Side-chain edits in a minibinder against restriction endonuclease subunit R

The target is a bacterial restriction endonuclease subunit R, or possibly one domain of it. Its binding site is mostly helical, with aromatic and aliphatic side chains lying among polar and charged ones.

Target sequence: MAYSDFTLDRIVSDFGIDVIESRDYFADRPTVTPPDWLAQFLQINTPIAVAINTEKARSEMIIAPILLALKHWFNDQISLFSGNEFNVDSELGLTGRVDFLISQSSEQLWIKAPVLTIVEAKNENLNAGLGQCIAELIAADRFNRQRGNERSPLYGLVTTGSLWKFLEFRGDQVTIDLREYAIEPLDRLFGILVSCVEAKSQNSN

Starting sequence of the 69-residue minibinder: SSPELEDLIKEYKEAILEVLGNEEDMKMIFDIFEVFVEKYPGDEEKQMKYLKDQISILAKYIEKERANQ

Backbone model:
Amino acid sequence: MAYSDFTLDRIVSDFGIDVIESRDYFADRPTVTPPDWLAQFLQINTPIAVAINTEKARSEMIIAPILLALKHWFNDQISLFSGNEFNVDSELGLTGRVDFLISQSSEQLWIKAPVLTIVEAKNENLNAGLGQCIAELIAADRFNRQRGNERSPLYGLVTTGSLWKFLEFRGDQVTIDLREYAIEPLDRLFGILVSCVEAKSQNSN
Amino acid sequence: SSPELEDLIKEYKEAILEVLGNEEDMKMIFDIFEVFVEKYPGDEEKQMKYLKDQISILAKYIEKERANQ
């Protein structure tokens, strides 16, 4: 059993996670203007990736550039891992490759706690990626706790590059925003991404 | 591949490295070109045009950043 084997009903039955559906949960996050090179890259590359329509093309030409711009925005104080094995508990099925993982560390050679964000890439049907994304969030939460680096909330994303679904994970519950956020306007999408990384730096209101 | 294409590939890598500042991140952006090659194998004219367009984007960004220092 691995991350890719999990459905939403398996998540609930195997881990007792309370799944909360909400609408516009991320809609009012502040906008952030990304670096100029990102917008121009996406203008050229997004039509090409969409025409190819594979997870690889969308991941390499749309998703990875956005996440690298996010890393650059934070002056490389976060690390981005692409296609890494993330084996936390094989007996629970919390094992396999993660498409993208963000850690709050400048370490590039291995995944260092705390893991902040999981990104699951799809070329179609975003809802089909929710179970896997949540399994990876459960693994990230366990990974952080095992290393004394407990972190709540964690954030998950399921995306085609063109459309993005956001999840907030708090250990015993996950909130799924039913809204699919488009790549345009880019400053709105980028603002939501920045807010997911900044969540720990804000004093709670 | 032609010497002209090889020169453009080198220029593209140098521009990416200047924008991102490290080789790990450069590799992720360079993978975009590999996807393009897989779509247009052997079409050096399309590959060179793609690289020229990407280099132009990066060059404008680099010049803007230098002017702001």

Every structure and effect described here is a computed prediction, and no binding has been measured.

The binder's second helix lies against target residues that include K56, E60, M61, L68 and K71. Its third helix covers the target's W37, F41, I44 and I48, and its first also reaches W37. Each mutant carries an edit to the binder and is compared with the parent sequence, meaning the best design up to that point.

D25Q, in the second helix, is predicted to weaken binding greatly. In the parent sequence, D25 rests against target L68 and forms a salt bridge with target K71, although the target's acidic D76 is close by. The mutant has no reliably modelled position on the target. Glutamine is neutral, so the lost charge pair is a likely cause.

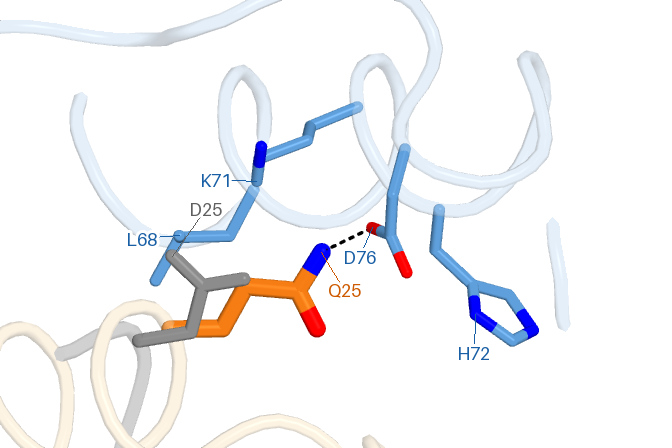
D25Q, with the old side chain in gray, the new one in orange, and target L68, K71, H72 and D76 in blue. Here and below, any dashes link polar atoms that lie close in one sampled model; the text follows the consensus of the predictions, so the two can differ.

V35T, further along that helix, leaves predicted binding about the same. Valine lies against target K56, A57, E60 and M61. Threonine, similar in shape, keeps A57, loses M61 and hydrogen bonds to K56 and E60, perhaps an even trade of nonpolar contact for polar. The parent sequence keeps valine.

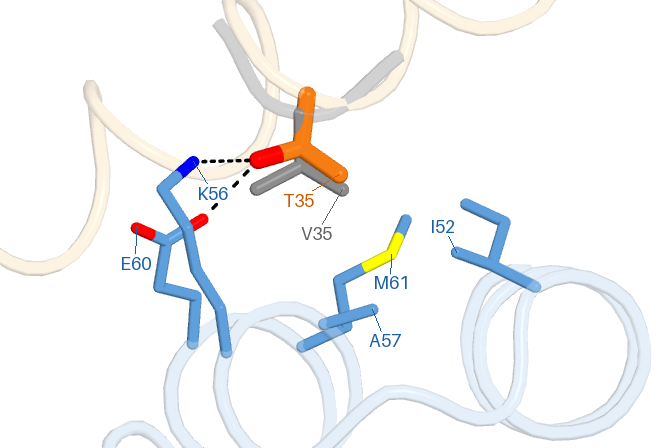
V35T among target I52, K56, A57, E60 and M61.

The third-helix edit I57S is predicted to weaken binding. Isoleucine spans target W37, Q40, F41 and I44, whereas serine offers only a hydrogen bond to Q40, and binder L58 also loses touch with F41. A small polar group seems a poor cover for this largely hydrophobic patch.

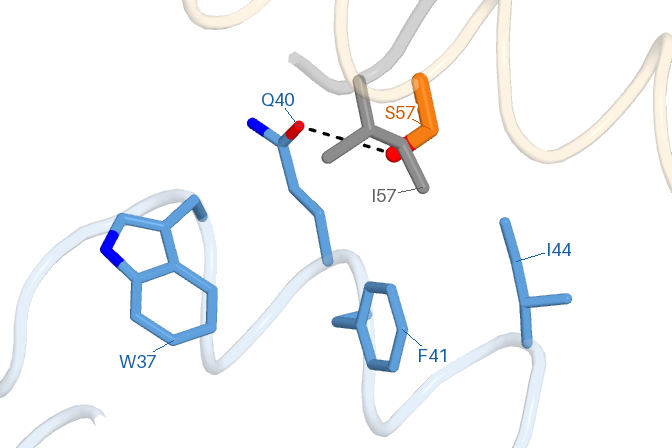
I57S facing target W37, Q40, F41 and I44.

With D25I, binding is predicted to weaken sharply. Isoleucine could in principle suit target L68, but it cannot replace the salt bridge to target K71, and the mutant cannot be placed with confidence. Polar and nonpolar replacements both fare badly, which points to the importance of aspartate's charge.

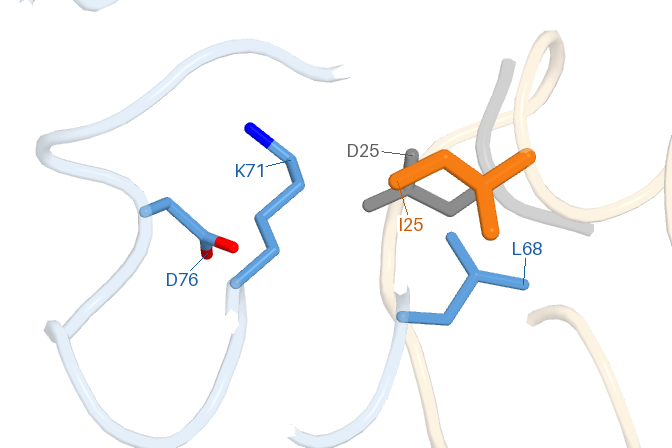
D25I beside target L68, K71 and D76.

Y61N, late in the third helix, is predicted to weaken binding severely. The tyrosine ring lies against target W37, and the small, polar asparagine has no comparable surface. That may explain the loss, though the mutant's placement is too uncertain to give new contacts.

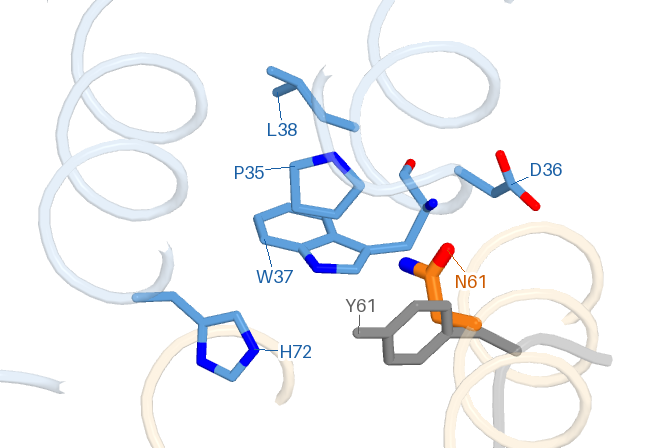
Y61N laid onto the parent sequence's pose, with target P35, D36, W37, L38 and H72.

Y61V is predicted to weaken binding, though less than asparagine does. Valine still touches target W37, but binder I57 and L58 both lose target F41, while the second helix gains some contact. Hydrophobic character appears to do part of the job here, and a broad ring more of it.

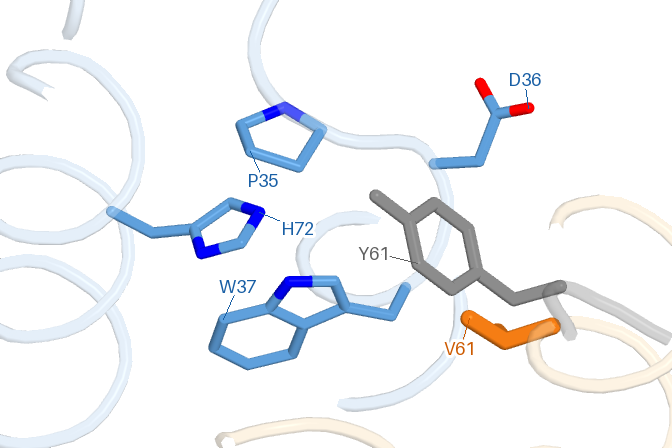
Y61V near target P35, D36, W37 and H72.

For L58M, in the third helix, the prediction is weaker binding. Methionine keeps leucine's contact with target F41 and adds W37, yet neighbouring binder I57 loses F41. The longer chain may unsettle the local fit, but with contacts also gained elsewhere the cause is unclear.

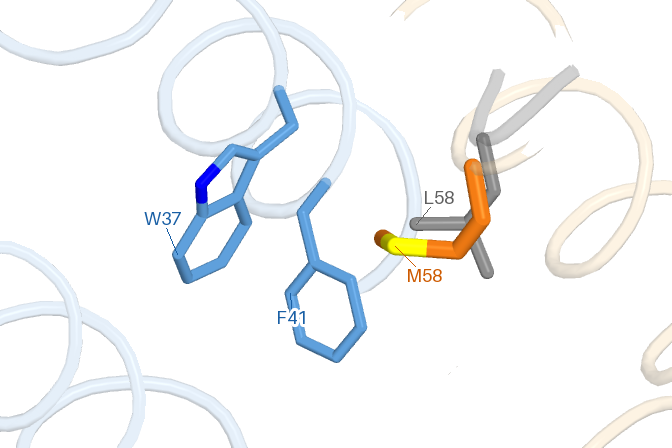
L58M with target W37 and F41.

V35A is predicted to weaken binding. Of valine's target partners, alanine retains only M61, giving up K56, A57 and E60. Since threonine is tolerated, this position seems to depend on bulk more than on being strictly nonpolar.

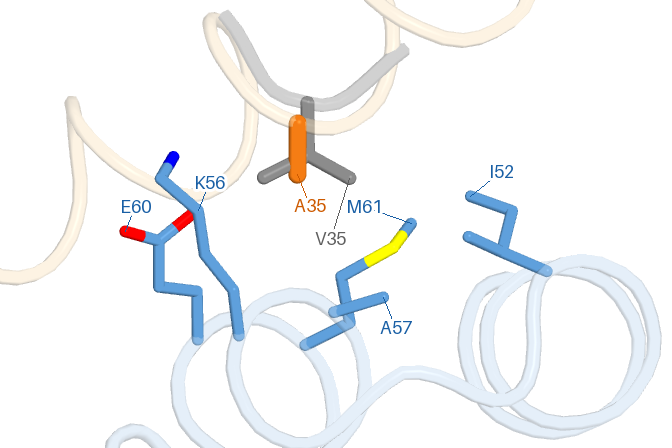
V35A among target I52, K56, A57, E60 and M61.

L58I brings a large predicted weakening of binding. Leucine reaches target F41, while its isomer makes no consistent contact with the target, and binder I57 loses target W37. Isoleucine branches closer to the backbone, so shape probably matters here as well as hydrophobicity.

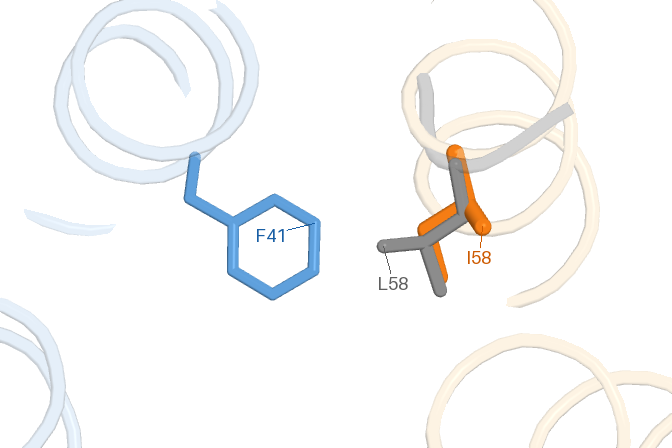
L58I and target F41.

Y50A, earlier in the third helix, is predicted to weaken binding greatly. Tyrosine lies across target I44 and I48 and hydrogen bonds to target N45. A methyl group is unlikely to fill either role, and no dependable bound arrangement emerges. The parent sequence is still the starting one.

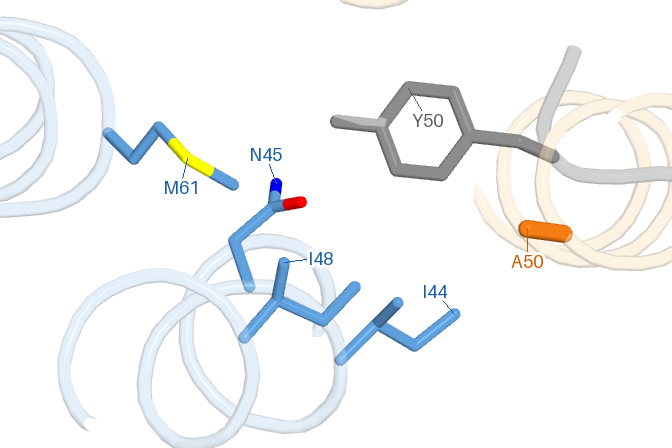
Y50A with target I44, N45, I48 and M61.

D31G, in the second helix, is predicted to strengthen binding greatly. Aspartate holds a negative charge close to the target's negative E60. Glycine only grazes E60, and binder M28 gains contact with target A64. Relief of charge repulsion plausibly outweighs glycine's usual cost to a helix. This mutant becomes the parent sequence.

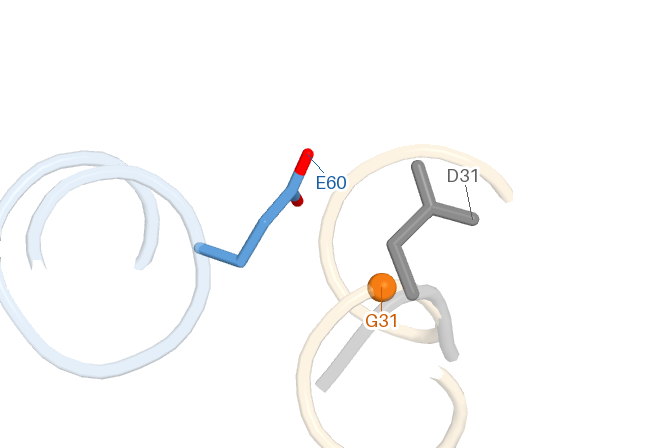
D31G opposite target E60.

Y12F, in the first helix, is predicted to strengthen binding and is carried forward. Either ring only brushes target F41, so direct contact does not explain the gain. Removing the hydroxyl may adjust how the helices sit: relative to the current parent sequence, binder Y50 and I57 pick up target I48 and I44 respectively, while binder I32 loses target P65.

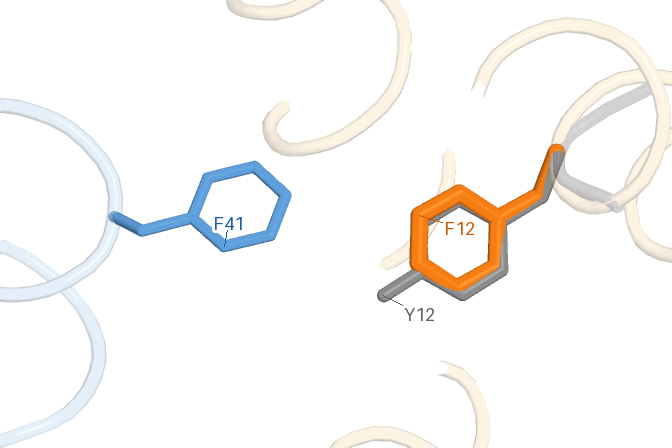
Y12F near target F41.

Binding is predicted to weaken sharply with F36L, in the second helix. Phenylalanine sits against target I48, which the smaller leucine hardly reaches. Target H72 also loses binder L20 and gains a hydrogen bond with binder Y61. The ring's reach is probably needed to fill the space beside I48.

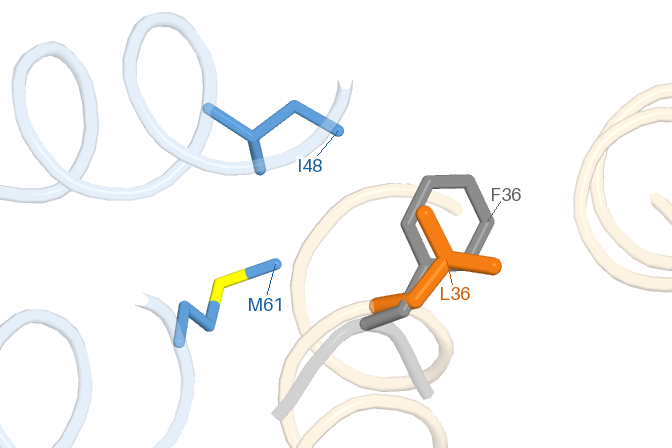
F36L with target I48 and M61.

Q54H, in the third helix, is predicted to strengthen binding. In the current parent sequence, glutamine only skims target F41, I44 and N45. Histidine settles against F41 and I44 and hydrogen bonds to N45, suggesting that a flat ring with polar nitrogens suits this mixed surface. Binder Y50 and I57 give up target I48 and I44 respectively, but the edit joins the parent sequence.

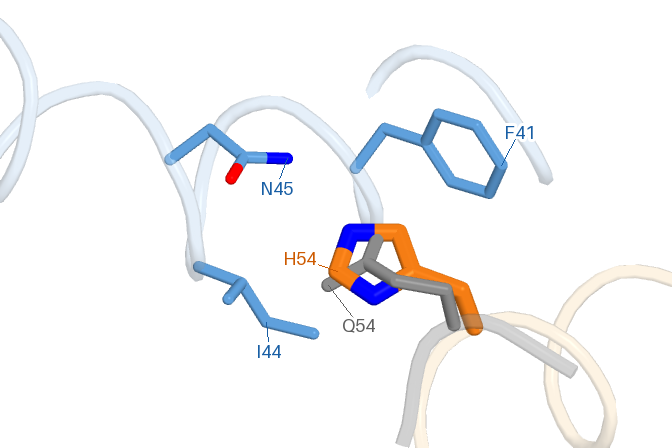
Q54H facing target F41, I44 and N45.

L58M, now made on Y12F/D31G/Q54H, leaves predicted binding essentially unchanged and is not kept. Here leucine already touches both target W37 and F41, as does methionine. Added contacts from binder I16 and I29 to target F41, and from binder Y61 to target H72, bring no clear benefit. The same edit is unfavorable in the starting sequence, so its effect appears to depend on its surroundings.

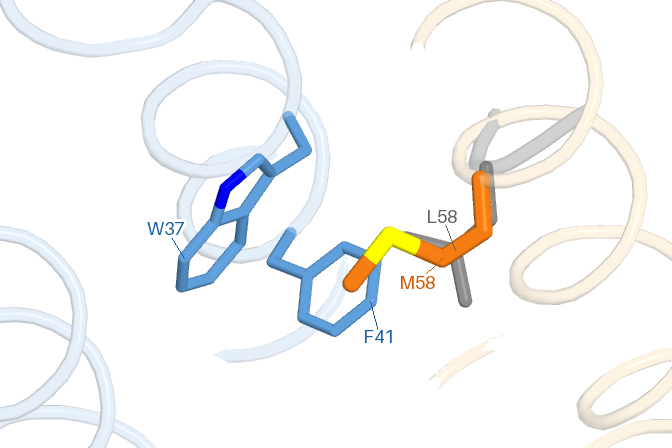
L58M beside target W37 and F41.

M28Q, in the second helix, makes little difference to predicted binding. Methionine contacts target A64, L68, L80 and S82. Glutamine keeps the first two and adds a hydrogen bond to target E60, which may offset the lost contact with L80 and S82. Methionine stays.

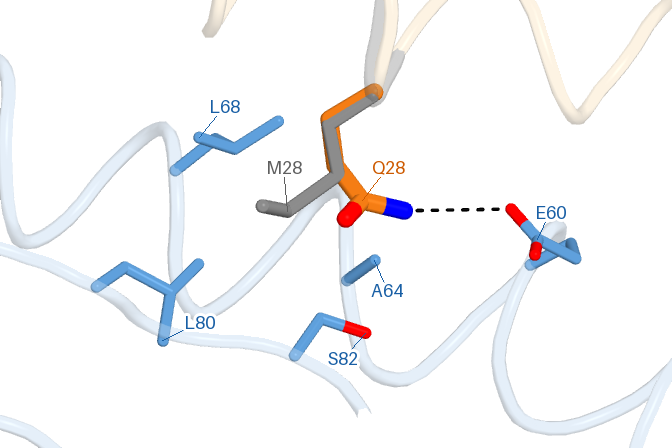
M28Q among target E60, A64, L68, L80 and S82.

The best design of the series is Y12F/D31G/Q54H. Its interface is modelled with confidence, and it is predicted to bind far more strongly than the starting design.

Final sequence: SSPELEDLIKEFKEAILEVLGNEEDMKMIFGIFEVFVEKYPGDEEKQMKYLKDHISILAKYIEKERANQ

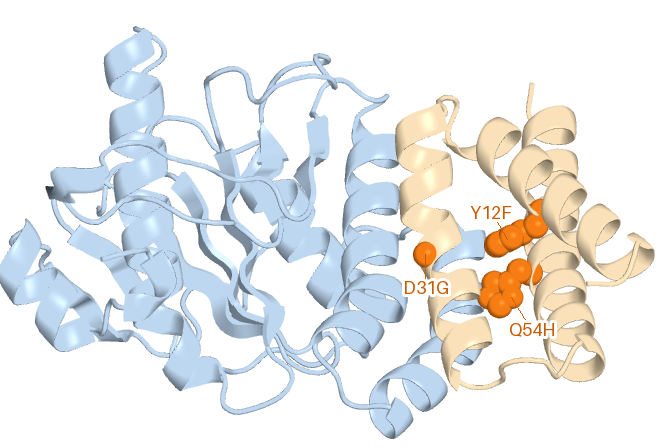
The whole final complex, with the target in pale blue, the binder in pale orange and the Y12F/D31G/Q54H edits as orange spheres.

Against this target, the predictions favor a binder that covers the target's W37, F41, I44 and I48 with well-fitted hydrophobic side chains. On the binder, that means aromatic rings at 36, 50 and 61, isoleucine at 57, and leucine at 58, where methionine is tolerated only in the later background. Histidine is preferred to glutamine at 54, where it combines ring contact with a hydrogen bond to target N45, and phenylalanine is preferred to tyrosine at 12.

Along the binder's second helix, the predictions favor aspartate at 25 to pair with target K71, and glycine over aspartate at 31, near target E60. Position 35 accepts valine or threonine, and 28 methionine or glutamine. The changes to avoid are neutralizing 25, putting an acid at 31, shrinking 35, 36, 50, 57 or 61, and branching close to the backbone at 58.